# Substitutions in a nanobody against Lactobacillales RNase H

Target, RNase H from Lactobacillales: MIRLYVDASTKGNPGPCGVGIVILKDQEQLQISQPLVHNYTNHEAEFIALITGLNILLEHHWENEWVSIHSDSKIVVQSIEKQYTKKPEFQKLLKGALQQLQKFPLHSLTWIPEKQNQGADHLARQALQKRLKE

Starting nanobody (VHH): DVQLVESGGGVVQPGGSLRLSCVASGYSLSGGYVGWYRQAPGKEREKVAHIFGINYTYYADSAKGRFTISRDESKNTVYLQMNSLRPEDTAAYYCRAYDFINFKDYWGQGTLVTVSS

A model of the two together, with the target as the first chain:
């Protein structure tokens, strides 16, 4: 069983962004902090955080594990559940997220409050600070 | 348009060391995914190591303790330091960048490493 936590941090909307990822597997904890090269809105960055987390799992060949995915973005969770968004700016990112999720036969996506996502939030802010120094 | 250029390959004796470089243009290595892969004759290409985000690194079992991946952001370059080389490390070594957002793979043309007496 893998637990995946994703979050993003943005300065401005749109603006510079960072992504934070926490992966819990077999008593191990992976902590990833990724500055993004381009500017995004806060909601776009949350979709990118999900895509990033899924791609890391795929790079480890863990797609056949049971993956429990957690996000504090209601828009991301609702858009995935509906497989639809009316917002044009999210459509490409939603399509990409759904494409990657198809590769995980045993997964769940759960909304969580921000206070329960502090690890990923810290990593996202660390990434944002590095992006701002660039 | 993304371009990756590997260098640093050559012929070395067992127990020796080599440092491979991958210079990127058109793709920022600041926080991006970069992996080193190798392919020996008649074998499938295999991942050796990757670096992603701020200092997240991974090593294949065959590389742990002998190889080190690192990044110099000022030169937009990723390195693979290879120590204690063995004949079974003989392969073409390739740099891969993967754009997680656009799902685009970029590969260099490779650099040859030969470990022999």
């Amino acid at each position: 069983m893998i637990r995946l936590y994703v979050d993003a941090s943005t300065k401005g909307n749109p603006g510079p962004c960072g992504v934070g990822i926490v992966i819990l597997k077999d008593q191990e904890q992976l902590q990833i902090s990724q500055p993004l090269v381009h500017n995004y809105t806060n909601h776009e960055a949350e979709f990118i955080a999900l895509i990033t987390g899924l791609n890391i799992l795929l790079e480890h060949h863990w797609e056949n594990e049971w993956v429990s995915i957690h996000s504090d973005s209601k828009i991301v969770v609702q858009s995935i559940e509906k497989q639809y968004t009316k917002k044009p700016e999210f459509q490409k990112l939603l399509k990409g997220a759904l494409q990657q999720l198809q590769k995980f036969p045993l997964h769940s996506l759960t909304w969580i409050p921000e206070k329960q996502n502090q690890g990923a939030d810290h990593l996202a802010r660390q990434a944002l600070q590095k992006r701002l120094k660039e | 348009d993304v371009q990756l250029v590997e260098s640093g390959g050559g012929v070395v004796q067992p127990g020796g060391s080599l440092r491979l470089s991958c210079v990127a243009s058109g793709y920022s290595l600041s926080g991006g995914y970069v992996g080193w892969y190798r392919q020996a004759p008649g074998k499938e290409r295999e991942k050796v190591a990757h670096i992603f985000g701020i200092n997240y690194t991974y090593y294949a079992d065959s590389a742990k303790g002998r190889f080190t991946i690192s990044r110099d952001e000022s030169k937009n370059t990723v390195y693979l330091q290879m120590n204690s080389l063995r004949p079974e490390d003989t392969a073409a070594y390739y740099c891969r960048a993967y754009d997680f957002i656009n799902f685009k793979d970029y590969w260099g043309q490779g650099t040859l490493v030969t470990v022999s007496s």

The site spanned a target strand (Leu30 to Pro35) and neighbouring helices. The binder's CDR2 lay along the strand, with Phe52 reaching across to target Thr52 and Ile56. In CDR3, Phe100, Ile101 and Phe103 covered helical surface around target Ile48 to Ile56, Gly96 and Gln100. CDR1 met target Gln34 and Glu134, while binder Tyr33, Lys47 and Arg96 converged on target Glu59.

All structures and binding outcomes here were predicted from modelled interfaces, and none was measured. Each variant was built on the incumbent, the best design up to that point. Numbering is sequential along each chain and follows no antibody scheme.

## F100Y/I101F

F100Y/I101F was a far poorer predicted binder than the starting design. Binder Phe100 had rested against target Thr52, Asn55 and Ile56, and binder Ile101 against target Tyr40 and Ile48. The variant could not be placed reliably, so its contacts were unknown. Both substitutions added bulk, which this stretch of CDR3 may have had no room for.

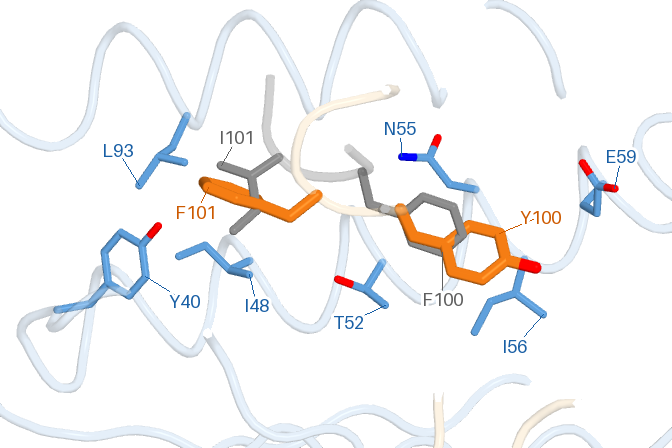
F100Y/I101F near target Tyr40, Ile48, Thr52, Asn55 and Ile56, with old side chains gray, new ones orange and target residues blue. Only one of the repeated predictions is pictured each time, with dashes for its possible hydrogen bonds; the discussion ignores those that don't recur across predictions.

## Y56F/F103Q

With Y56F/F103Q, the modelled interaction got much weaker, and no dependable pose emerged. Y56F removed the hydroxyl from a tyrosine that had hydrogen-bonded to target His60. F103Q put a flexible amide where a ring had covered target Ile51, Gly96 and Gln100. Either loss could have been responsible.

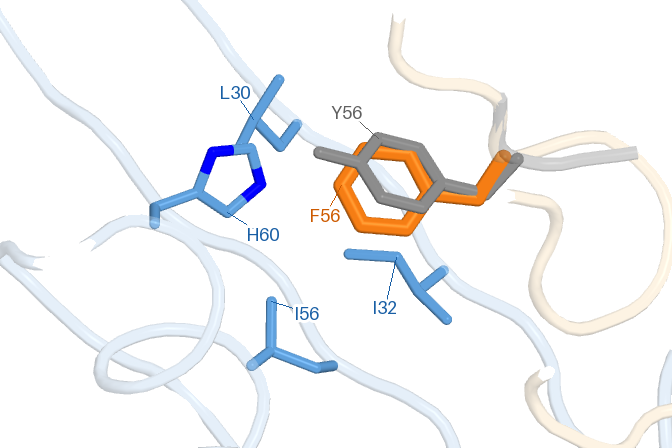
Y56F overlaid on the incumbent's pose, beside target Leu30, Ile32, Ile56 and His60.

## Y56Q/F100G

Y56Q/F100G gave a much poorer predicted binder, with no trustworthy placement. Binder Tyr56 had covered target Leu30 and Ile32, while binder Phe100 had lain on the helix. Glutamine can hydrogen-bond but lacks a broad aromatic face, and glycine has no side chain, so lost nonpolar burial was a plausible cause.

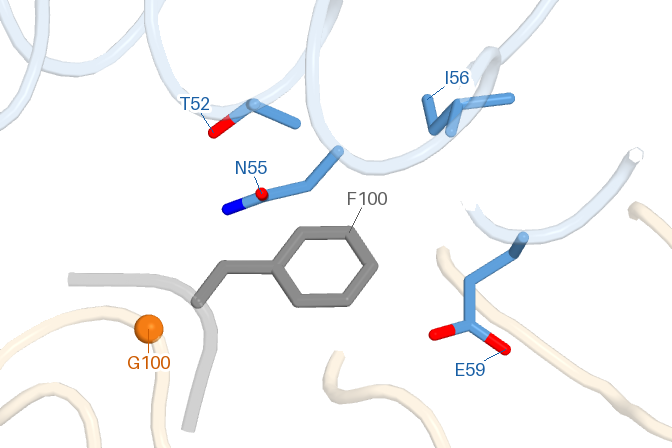
F100G superposed on the incumbent's pose, with target Thr52, Asn55, Ile56 and Glu59.

## Y56N/F100L

Y56N/F100L weakened the modelled interaction greatly and left the pose uncertain. Leucine kept binder position 100 hydrophobic, though with a different shape. Asparagine at binder position 56 was probably too short to cover target Leu30 and Ile32 while also reaching His60. Their separate costs were unresolved.

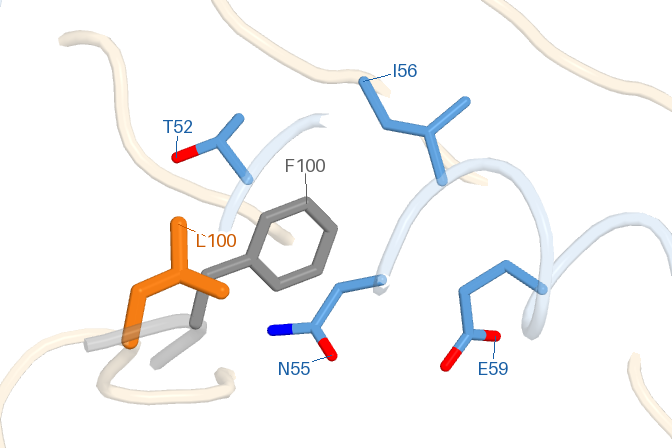
F100L beside target Thr52, Asn55, Ile56 and Glu59.

## S30T/G53S

The S30T/G53S variant was a far poorer predicted binder. Binder Thr30 kept serine's hydrogen bond to target Glu134 and added packing there. Binder Ser53 hydrogen-bonded to the backbone of target Ser33, which glycine had only grazed. These apparent gains did not explain the result, although glycine may have allowed a CDR2 backbone shape that serine disfavored.

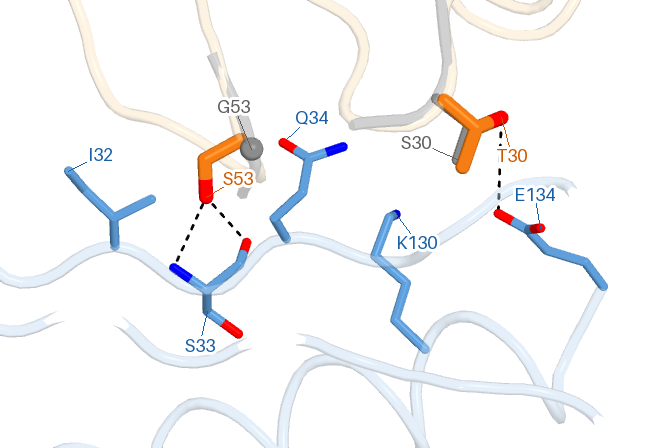
S30T/G53S with target Ser33, Gln34, Lys130 and Glu134.

## H50Y/F103N

After H50Y/F103N, the modelled interaction was much weaker, and the binder had no reliable position. Binder His50 had made only glancing contact with target His60, and tyrosine added bulk there. Asparagine at binder position 103 was small and polar, probably a poor cover for target Ile51 and Gly96, but its effect was not isolated.

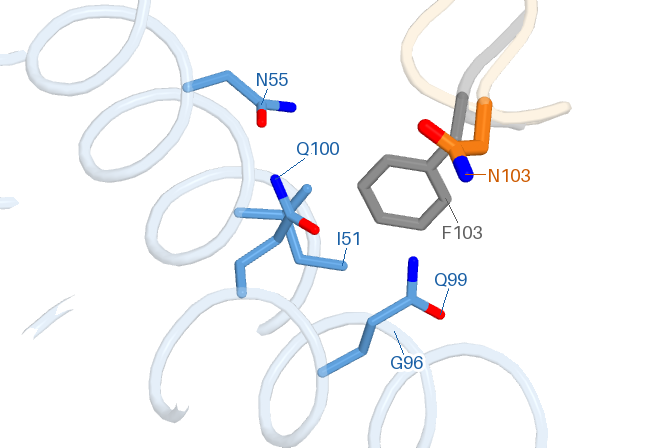
F103N overlaid on the incumbent's pose, near target Ile51, Gly96 and Gln100.

## F52S/Y58L

F52S/Y58L produced a far poorer predicted binder that could not be docked with confidence. Binder Phe52 had bridged the target's strand (Ile32, Gln34) and helix (Thr52, Ile56), so serine probably left a central gap. Y58L also removed the ring that had leaned on target His60.

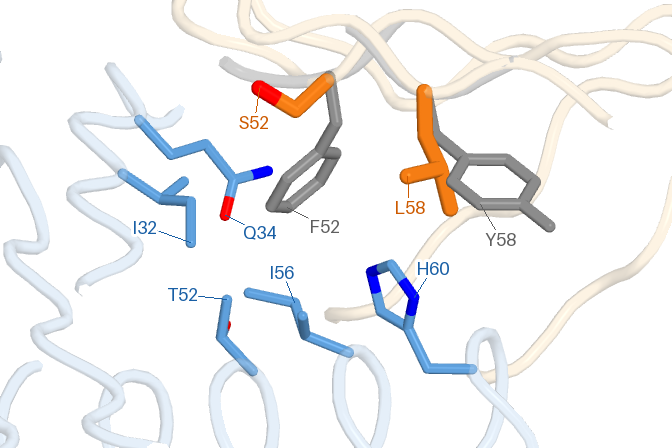
F52S/Y58L superposed on the incumbent's pose, with target Ile32, Gln34, Thr52, Ile56 and His60.

## Y56F/Y98F

Y56F/Y98F made the modelled interaction much weaker, with an uncertain pose. Each substitution deleted only a hydroxyl. Binder Tyr98 had merely brushed target Asn55, Glu59 and Gln100, whereas binder Tyr56 had hydrogen-bonded to target His60. Together with Y56F/F103Q, this suggested that the His60 bond mattered, although Y56F was never tested alone.

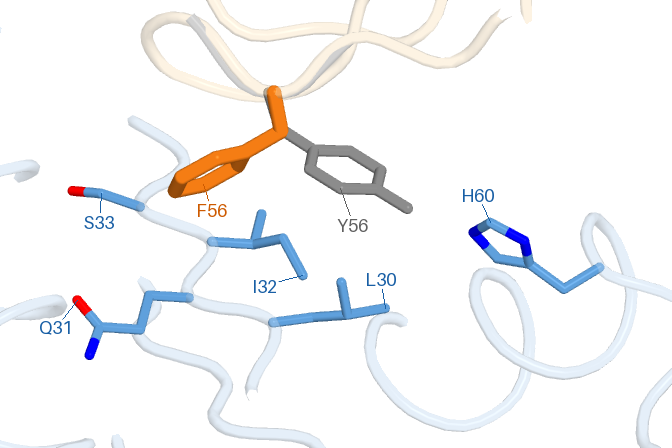
Y56F laid onto the incumbent's pose, beside target Leu30, Ile32 and His60.

## S30H/F100L

S30H/F100L was a much poorer predicted binder. Binder His30 retained the hydrogen bond to target Glu134 and packed against it and Pro35, and the binder's own Asn55 gained a hydrogen bond to the backbone of target Ser33. Binder Leu100, however, lost contact with target Ile56 and its backbone hydrogen bond to target Asn55. The looser hold on the helix may have outweighed the gains.

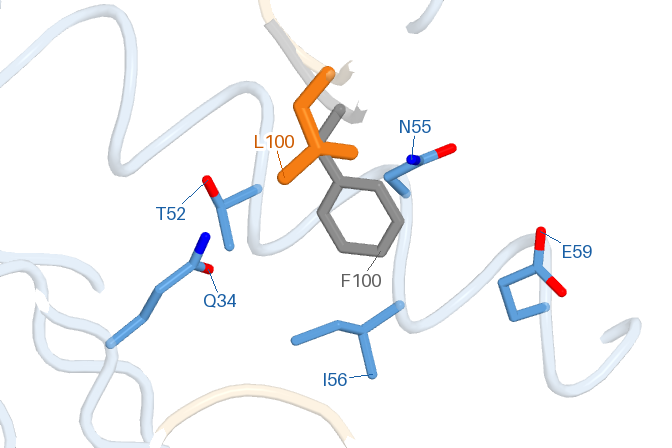
F100L among target Gln34, Thr52, Asn55, Ile56 and Glu59.

## S30N/G32L

With S30N/G32L, the modelled interaction got stronger, and this variant became the incumbent. Binder Asn30 gave up serine's hydrogen bond to target Glu134 and bonded through its backbone to target Gln34, while binder Gly31 lost its own bond to that residue. Binder Leu32, like the glycine before it, hardly touched target Gln34. This exchange did not clearly explain the gain, though CDR1 may have settled into a more favorable shape.

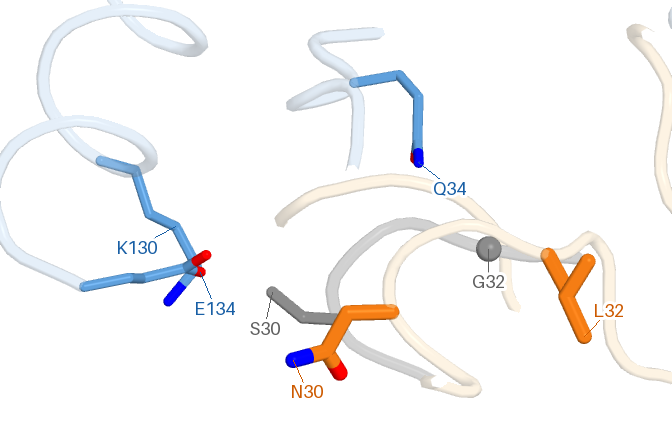
S30N/G32L near target Gln34, Lys130 and Glu134.

## Y56K/F103L

Y56K/F103L was a far poorer predicted binder than the new incumbent and lacked a credible pose. Binder Tyr56 had covered target Leu30, Ile32 and Ile56, a nonpolar patch unlikely to welcome lysine's charge. Leucine at binder position 103 stayed hydrophobic but lacked the flat face that had lain over target Gly96.

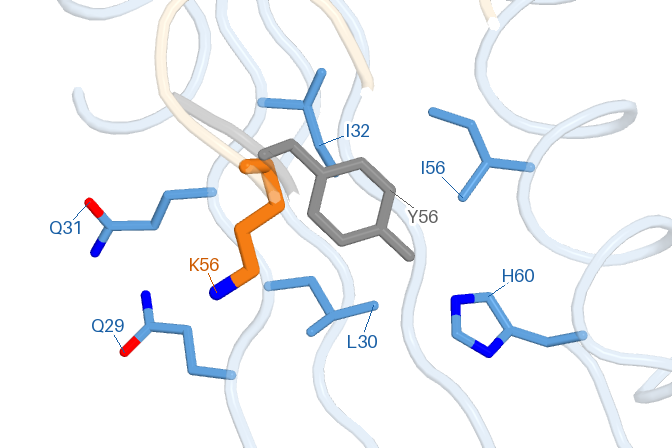
Y56K overlaid on the incumbent's pose, with target Leu30, Ile32, Ile56 and His60.

## F52Q/F100E

F52Q/F100E sharply weakened the modelled interaction, and placement became unreliable. Both binder rings had packed against target Thr52 and Ile56, where polar replacements would be costly to bury. Binder Phe100 had also touched target Glu59, so glutamate may have added charge repulsion.

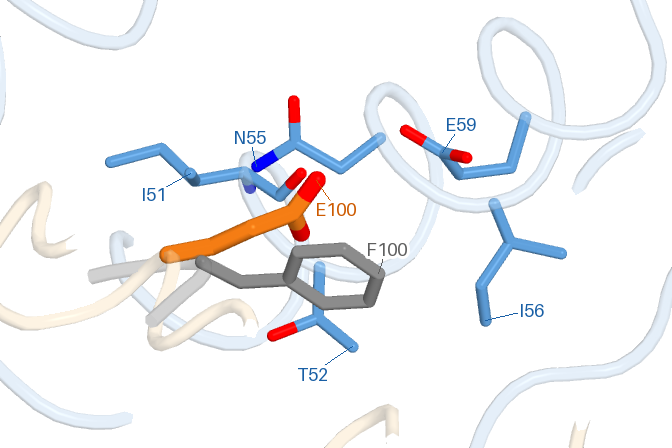
F100E superposed on the incumbent's pose, near target Thr52, Asn55, Ile56 and Glu59.

## I54W/F100M

The I54W/F100M variant was a poorer predicted binder. Binder Trp54 kept the backbone-to-backbone hydrogen bond with target Ser33 but packed only against Lys130, whereas isoleucine had also fitted against Ser33, Pro35 and Gln126. Binder Met100 held target Asn55 and Ile56 but lost Thr52 and Glu59. Binder Tyr98 gained packing against target Asn55, apparently too little to offset the looser fit.

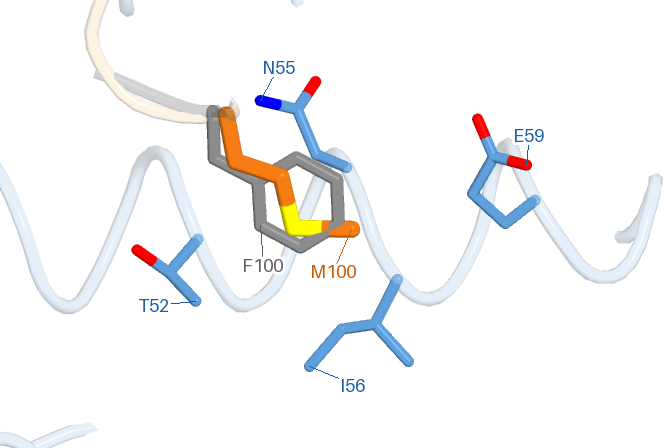
F100M beside target Thr52, Asn55, Ile56 and Glu59.

## L32R/F103W

L32R/F103W left the modelled interaction weaker. Binder Trp103 kept phenylalanine's partners, binder Arg32 and Ser28 reached target Val37, and binder Gly31 regained its bond to target Gln34. Meanwhile, binder Asn30 and Gly53 lost their backbone hydrogen bonds to that glutamine, and binder Phe100 came off target Ile56. One or both larger side chains may have shifted the loops.

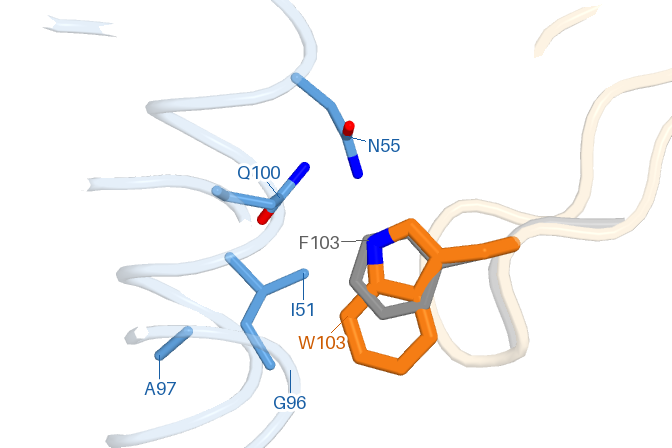
F103W with target Ile51, Asn55, Gly96 and Gln100.

## Y27R/Y56P

Y27R/Y56P yielded a far poorer predicted binder. Binder Tyr27 had rested on target Val37, but arginine found no lasting partner. Binder Pro56 kept only target Ile32, losing Leu30, Ile56 and the hydrogen bond to His60. The bond from binder Asn30 to target Gln34 also disappeared, so losses in both CDR1 and CDR2 could have contributed.

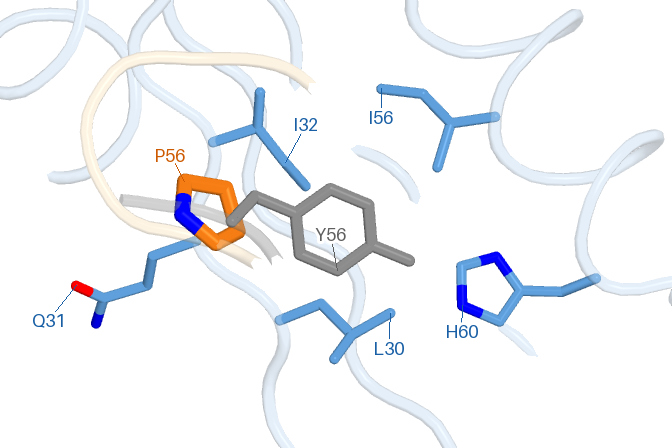
Y56P near target Leu30, Ile32, Ile56 and His60.

## N30S/N102D

With N30S/N102D, the modelled interaction was essentially unchanged, and the incumbent stayed. Binder Ser30 kept the backbone hydrogen bond to target Gln34, so that bond did not require asparagine. Binder Asp102 lost the hydrogen bond to target Lys92 and formed no stable salt bridge despite its complementary charge. Unless opposing effects cancelled, neither original side chain was critical, hinting that binder Leu32 mattered in the earlier gain.

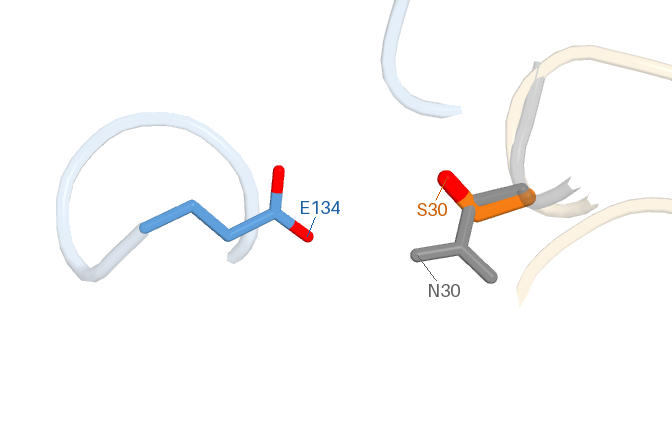
N30S beside target Glu134.

## N30Y/F103H

N30Y/F103H was a poorer predicted binder. Binder Tyr30 preserved the backbone bond to target Gln34 and added packing against Pro35 and Lys130. Binder His103 kept target Gln100 but lost Ile51 and Gly96, and binder Phe100 lost its backbone bond to target Asn55. The smaller, more polar histidine ring probably seated CDR3 less well.

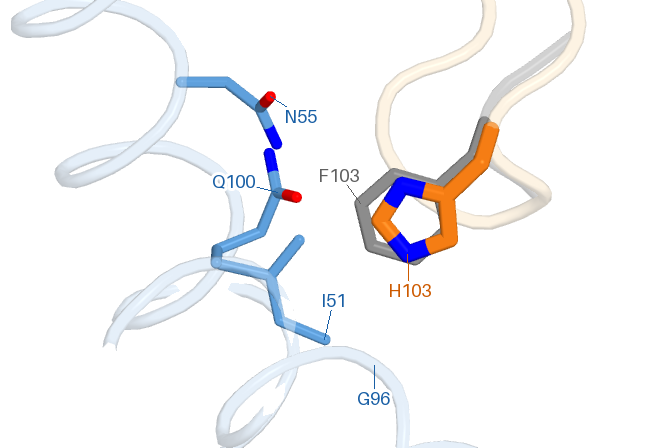
F103H among target Ile51, Asn55, Gly96 and Gln100.

## S28P/Y33L

S28P/Y33L was a better predicted binder and became the incumbent. Binder Pro28 packed against target Val37, which serine had only skimmed, and may also have stiffened CDR1. Binder Leu33 still touched target Glu59 but lost tyrosine's hydrogen bond. That loss was perhaps affordable because binder Lys47 and Arg96 kept their salt bridges to the glutamate. Neither substitution could be credited alone.

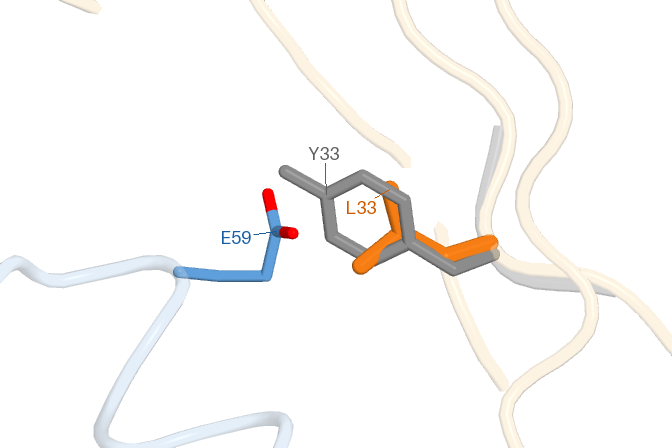
Y33L beside target Glu59.

## The final design: S28P/S30N/G32L/Y33L

The best design overall: DVQLVESGGGVVQPGGSLRLSCVASGYPLNGLLVGWYRQAPGKEREKVAHIFGINYTYYADSAKGRFTISRDESKNTVYLQMNSLRPEDTAAYYCRAYDFINFKDYWGQGTLVTVSS

It was a far better predicted binder than the start, with a confidently modelled interface. All its substitutions lay in CDR1.

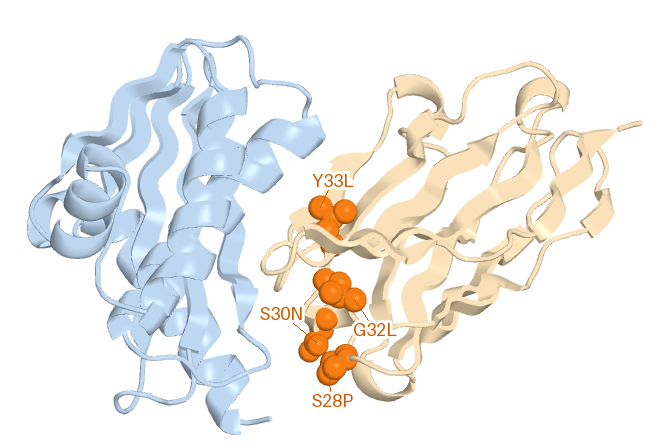
The final complex, with the target pale blue, the binder pale orange and the S28P/S30N/G32L/Y33L side chains as orange spheres.

## What this target wants from a binder

The predictions favored an aromatic core on the binder: Phe52 between strand and helix, Tyr56 over target Leu30, Ile32 and Ile56 with a hydrogen bond to His60, Phe100 along the helix at target Asn55, and Phe103 over target Ile51 and Gly96. Binder Gly53 and Ile54 held the strand through backbone hydrogen bonds. Positive binder residues Lys47 and Arg96 paired with target Glu59, though neither was varied.

In CDR1, the predictions favored Pro28 alongside Tyr27 on target Val37, with leucines at binder positions 32 and 33. Binder position 30 reached target Gln34 through its backbone, and either asparagine or serine appeared adequate.

The predictions disfavored variants that shrank the core rings or made them polar or charged. Even those carrying conservative changes such as Y56F, F100Y or F103W fell behind, although paired substitutions left individual blame an inference. Extra contacts at the rim were best avoided when they came at the expense of the CDR2 and CDR3 packing.